An arginine stands out in this site on the minor tail protein, the only positively charged side chain in a patch of loops rich in threonine, alanine and glycine. The binder is a 93-residue minibinder. All structures and binding effects described here are computed, not measured.

Target sequence, possibly a single domain: MCWGRLGAGAGGWTPYTPTFTASGGGAALGNGLMDAEYTLNGDECHLRISFVAGSSTTFGTGGLRWGLPFTAAALPHASMFWAGSAMCSDTGLAYYPGMCRITGGVGYLVGISTTTAAGSTPTEWRPATPFTWATGDYASFGITYRIA

Starting binder: QEEEDYSVPYNNQDALDAFKDILDFLKRNGKASLFTEEEAKKMSPEEVKRKMKEVKKVAKKAGKHSLQKIKAAEKIFMAGVKKNGGVKALLNQ

The two are predicted to dock like this:
């Protein structure tokens, strides 16, 4: 028995709580805020994440990572990504529009800057990139990816 | 006793990014001459730590949020300076 091609669940959004980690360890959300939800159309996941650093939020070392509700499908080459939009703010000073990406087969997304102080190598968001993250700084992400 | 996450090496890029952010902050506040990359290369870790006290005074005058940002950057930057034995070594990796 095949349940309908168009289901009520395809229009609904499911809240979830992303993990917040850094690739070198030591990141923790603490009293920060995380608001995230997704909707599925078959194996297609449309995802929204919003993050606000709190006074006890730590950023650790290495690339900052926000956990996905589902592991992303693999892609055939390490240089291919599921790509989306992102922005972050150095609160009270500036907005930094950017992108987010998901390496195939992983369970997290990262934000990226398009410029670096040291040259042209793109960098993921890190404890001091695109600015030094601290209390009240925030980020939001939007992406569609295929689940594994 | 999982070792997978620990296999990722410490990345000095965080300390370099924090240093850049400190220097950019000083420039925005008209205090670029207070602490320069060229001076920092010649300093011991202890001298860098003392210089950061002066930087934090500038940040305190600029406001509470600026002080919070500079303290966060100092923590990351100084970890890299101590690990590498100075700014020159940090820059050269």
């Amino acid at each position: 028995m095949c349940w309908g091609r168009l289901g009520a669940g395809a229009g609904g959004w499911t809240p979830y709580t992303p993990t917040f980690t850094a690739s070198g360890g030591g990141a923790a959300l603490g009293n920060g805020l995380m608001d995230a939800e997704y909707t599925l159309n078959g194996d297609e996941c449309h995802l929204r994440i919003s993050f606000v650093a709190g006074s006890s939020t730590t950023f650790g070392t290495g690339g900052l990572r926000w956990g996905l509700p589902f592991t992303a499908a693999a892609l055939p080459h390490a240089s291919m990504f599921w790509a989306g939009s992102a922005m972050c703010s150095d609160t009270g000073l500036a907005y930094y529009p950017g992108m987010c990406r998901i390496t195939g087969g992983v369970g997290y997304l990262v934000g990226i800057s398009t410029t670096t102080a040291a040259g042209s190598t793109p960098t993921e968001w890190r404890p001091a990139t695109p600015f030094t993250w601290a209390t009240g700084d925030y980020a939001s992400f939007g992406i569609t990816y295929r689940i594994a | 006793q999982e070792e997978e996450d620990y296999s990722v090496p410490y990345n000095n890029q965080d300390a370099l990014d924090a240093f850049k952010d400190i220097l950019d902050f000083l420039k925005r506040n008209g205090k670029a001459s207070l602490f320069t990359e060229e001076e920092a290369k010649k300093m011991s870790p202890e001298e860098v730590k003392r210089k950061m006290k002066e930087v934090k005074k500038v940040a305190k005058k600029a406001g509470k949020h600026s002080l919070q940002k500079i303290k966060a950057a100092e923590k990351i930057f100084m970890a890299g300076v101590k690990k590498n034995g100075g700014v020159k070594a940090l820059l050269n990796q």

Binder helix 1 lies along the target loop carrying that arginine, Arg126, while helix 4 reaches target Asp90 and Asp137 on the strands. Each trial makes replacements in the parent sequence, the best binder so far, and is judged against it.

There is reason to expect that replacing Ile76 to Gln makes binding weaker. In helix 4, Ile76 rests against target Pro127. The variant cannot be placed reliably on the target, perhaps because a polar amide is a poor partner for the nonpolar proline ring.

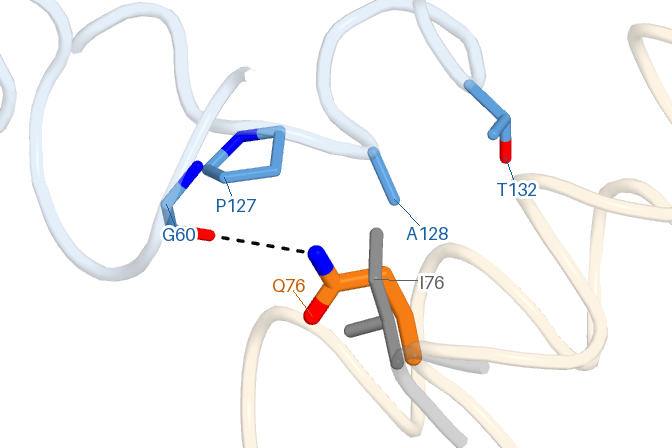
Ile76 to Gln near target Pro127 and Thr132, with the old side chain gray, the new one orange and target residues blue. The close-ups each come from a single predicted structure, whose polar contacts are dashed; some don't hold up in repeat predictions, and the text doesn't count them.

Per the run, Val8 to Asn with Asp14 to Leu is predicted to compromise binding severely. Val8 is a loop residue without lasting target contact. Asp14, in helix 1, forms a salt bridge with target Arg126, hydrogen-bonds to Thr61 and the Gly62 backbone, and touches Pro127. No dependable pose emerges. Leucine cannot make those polar bonds, a likely cause, though the replacements are not separated.

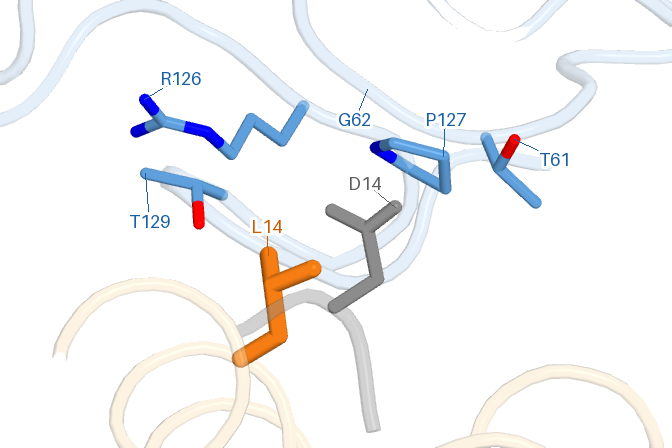
Asp14 to Leu among target Thr61, Gly62, Arg126 and Pro127.

Two changes are made to helix 1: Gln13 to Met and Asp21 to Ala. The predicted outcome for binding is a decline. Gln13 lies against target Arg126, and Asp21 hydrogen-bonds to Thr132, including its backbone. Alanine has no side-chain group for such bonding, but the variant's placement is uncertain and either replacement could be responsible.

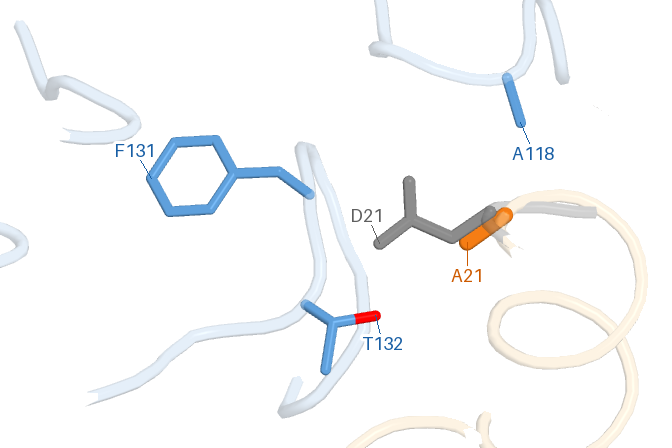
Asp21 to Ala beside target Ala118, Phe131 and Thr132.

With Ala72 to Phe and Ile76 to Gln, there is reason to expect much weaker binding. Ala72, in helix 4, only grazes target Thr132 and Trp133, and the variant finds no reliable pose. The drop exceeds that of Gln76 alone, suggesting that a phenyl ring crowds this spot.

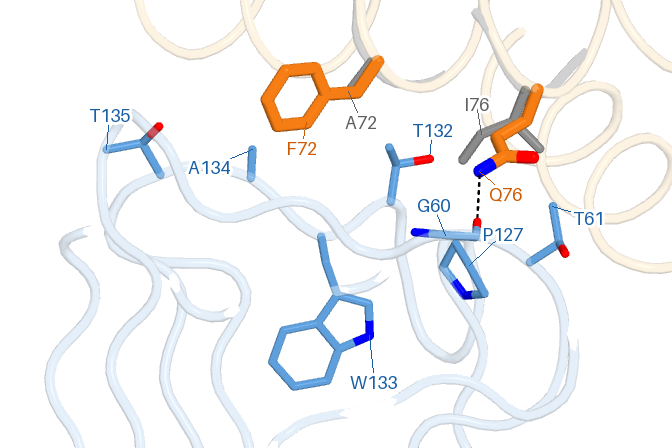
Ala72 to Phe and Ile76 to Gln facing target Pro127, Thr132 and Trp133.

In the models, Asp14 to Thr appears to compromise binding. Threonine can still hydrogen-bond, but it is shorter and has no charge to pair with target Arg126. That may explain the decline, although the new contacts are too uncertain to read.

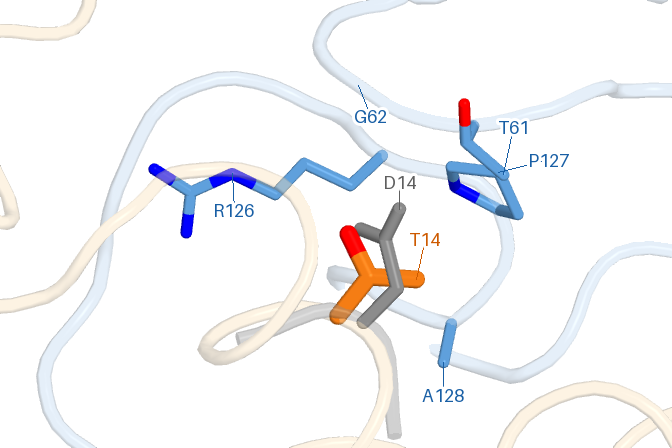
Asp14 to Thr near target Thr61, Gly62 and Arg126.

A change is made to helix 4: His65 to Arg. The predicted outcome is an improvement. Histidine hydrogen-bonds to the backbone of target Thr91, whereas arginine bonds to the Thr135 backbone and forms a salt bridge with Asp137. A long, positive side chain seems well matched to this acidic corner. Arg65 joins the parent sequence.

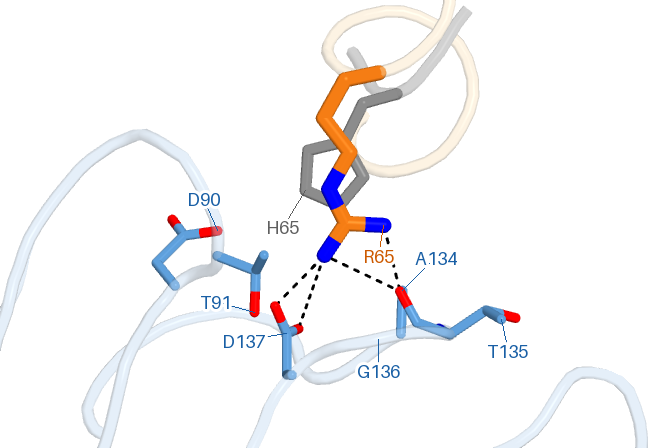
His65 to Arg near target Thr91, Thr135 and Asp137.

There is reason to expect that Asn11 to Asp with Asp14 to Lys makes binding far weaker. Asn11, in helix 1, just brushes target Thr61, while Asp14 pairs with Arg126. The variant has no trustworthy pose. Lysine would set one positive charge against another, a plausible cause, though Asp11 may contribute.

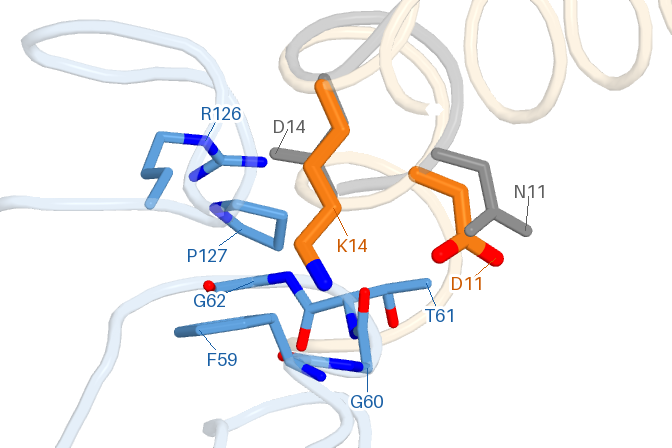
Asn11 to Asp and Asp14 to Lys, laid onto the earlier design's pose, near target Thr61, Gly62 and Arg126.

By the calculations, Arg65 to Lys with Lys69 to His appears to compromise binding badly. In the parent sequence both helix 4 residues form salt bridges with target Asp137, and Lys69 also engages Asp90 and the Thr132 backbone. The variant cannot be positioned with confidence. Lysine lacks arginine's broad hydrogen-bonding head, and histidine is short and mostly uncharged, so either could loosen this network.

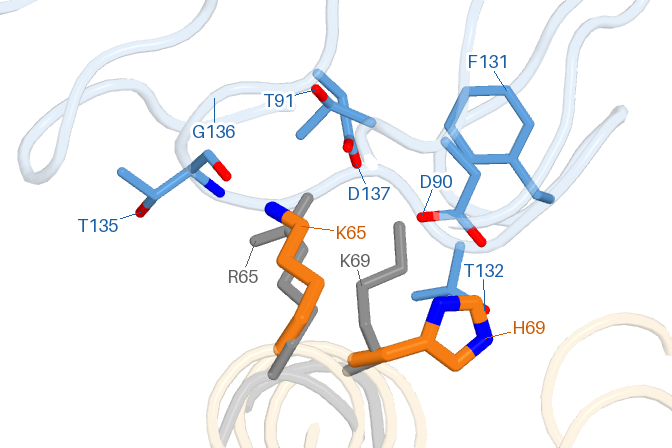
Arg65 to Lys and Lys69 to His facing target Asp90, Thr132 and Asp137.

Helix 1 receives Asp21 to Asn and Asp24 to Ser. The predicted outcome is a large improvement. Asn21 still hydrogen-bonds to target Thr132 but trades that residue's backbone for the backbone of Ala128. Where Asp24 only skims target Ala117, Ser24 settles against Ala118. An amide can donate hydrogen bonds as well as accept them, and shedding charge may suit these neutral loops, though neither replacement can be credited alone. Both enter the parent sequence.

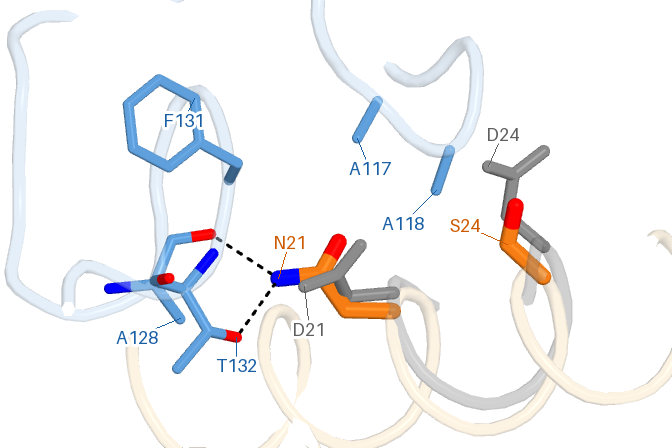
Asp21 to Asn and Asp24 to Ser near target Ala118, Ala128 and Thr132.

There is reason to expect that Arg65 to Val weakens binding. Short and uncharged, valine keeps neither the salt bridge to target Asp137 nor the bond to the Thr135 backbone, and makes no stable contact instead. Nearby, binder Gln68 also loses its hydrogen bond to Thr135.

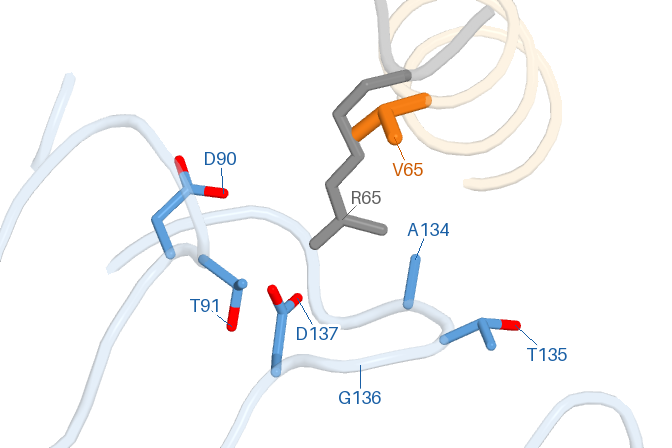
Arg65 to Val opposite target Thr135 and Asp137.

Per the run, Ala18 to His with Ala73 to Glu is predicted to compromise binding heavily. Ala18, in helix 1, lightly touches target Ala128 and Thr132, and Ala73, in helix 4, sits against Thr132. No convincing pose results. Larger, polar side chains may not fit so close to the loop, but their separate effects are unknown.

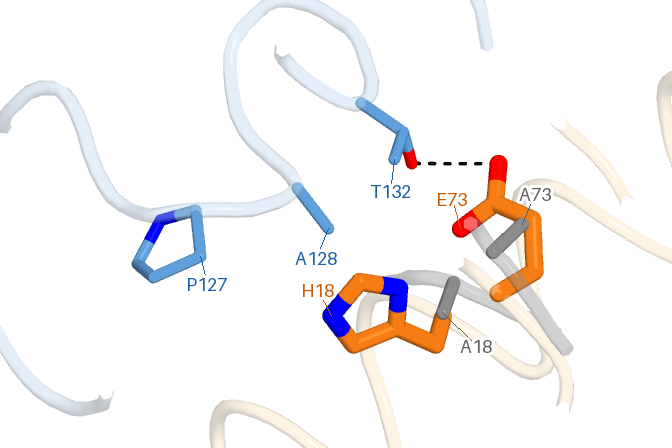
Ala18 to His and Ala73 to Glu near target Pro127, Ala128 and Thr132.

The binder takes Asp17 to Arg and Arg65 to Val. The predicted outcome is a steep decline. In helix 1, Arg17 still lies against target Ala128 but exchanges aspartate's hydrogen bond to Thr129 for one to the Thr121 backbone. Val65 again holds no contact, while binder Lys69 gains one with target Ala134. The result is worse than Val65 alone, suggesting that the Thr129 bond is worth more than its substitute.

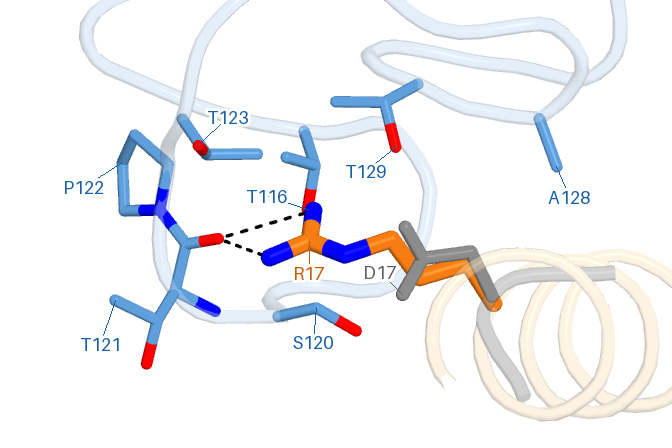
Asp17 to Arg near target Thr121, Ala128 and Thr129.

There is reason to expect weaker binding from Arg65 to Tyr with Gln68 to Tyr. These helix 4 rings lean on target Thr91 and Thr135 respectively, while the Asp137 salt bridge and the hydrogen bonds to Thr135 disappear. Aromatic packing apparently does not repay the lost polar bonds.

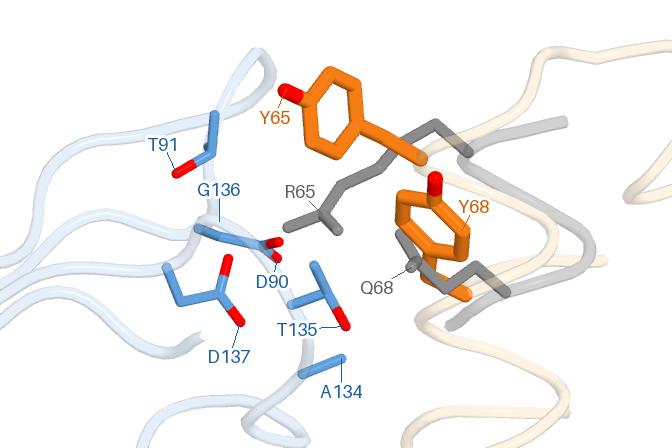
Arg65 to Tyr and Gln68 to Tyr near target Thr91, Thr135 and Asp137.

In the models, Glu3 to Tyr with Glu4 to Tyr appears to be neutral. Neither glutamate, in the binder's N-terminal loop, engages the target consistently. Tyr3 stays free and Tyr4 meets target Arg101, a contact outside the main site that seems to add little. The parent sequence is unchanged.

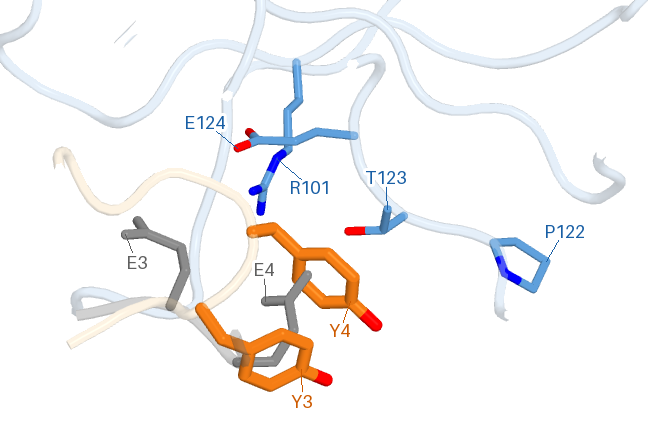
Glu3 to Tyr and Glu4 to Tyr near target Arg101 and Glu124, with the old binder laid onto the new pose.

A change is made to the binder: Ile76 to Thr. The predicted outcome is a sharp decline. Threonine keeps isoleucine's branching but is smaller and more polar, and it loses contact with target Pro127. Together with the glutamine trial, this suggests a need for nonpolar bulk here.

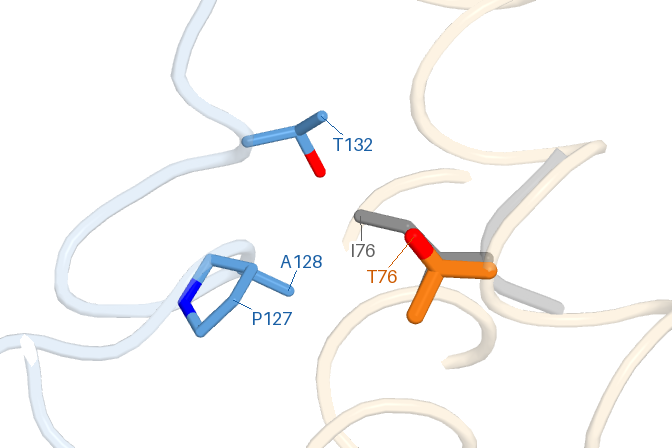
Ile76 to Thr opposite target Pro127, Ala128 and Thr132.

There is reason to expect that Glu3 to Arg makes binding neither stronger nor weaker. Neither side chain holds on to the target, which probably explains why reversing the charge matters so little. The replacement is not kept.

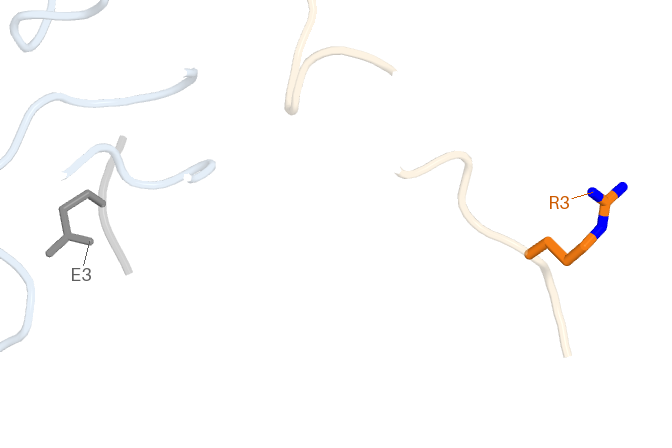
Glu3 to Arg, with the old binder laid onto the new pose and no target residue close enough to draw.

The best design carries Asp21 to Asn, Asp24 to Ser and His65 to Arg. It is predicted to bind far better than the starting binder, with a confidently modelled interface.

Final sequence: QEEEDYSVPYNNQDALDAFKNILSFLKRNGKASLFTEEEAKKMSPEEVKRKMKEVKKVAKKAGKRSLQKIKAAEKIFMAGVKKNGGVKALLNQ

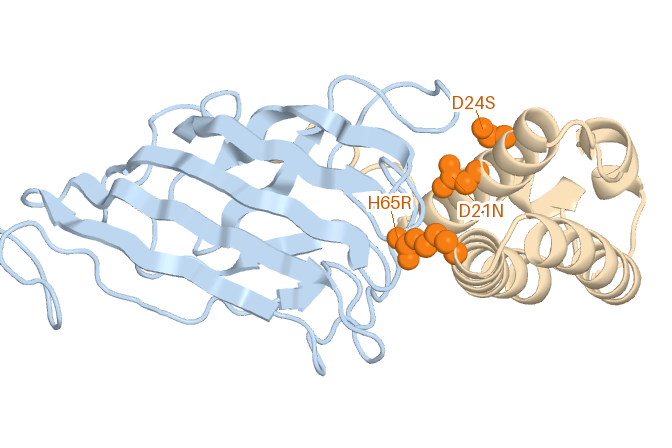
The final complex, with the target pale blue, the binder pale orange and side chains that differ from the start as orange spheres.

On binder helix 1, the predictions favor aspartate at 14, which in the final model bonds to the target's Gly62 backbone and lies against Arg126 and Pro127, with binder Tyr10 and Gln13 also resting on Arg126. They favor aspartate at 17 for target Thr129, and the neutral pair Asn21 and Ser24 for target Ala128, Thr132 and Ala118.

On helix 4, they favor long, positive side chains, Arg65 and Lys69, facing target Asp137 and Asp90, with Gln68 bonding to Thr135 and nonpolar Ile76 covering Pro127. Alanines at binder positions 18, 72 and 73 seem best left small, although they are only replaced in combinations. The predictions disfavor polar residues at 76, valine at 65, tyrosines at 65 and 68 together, and giving up the acid at 14. The replacements tried at 3 and 4 make little predicted difference.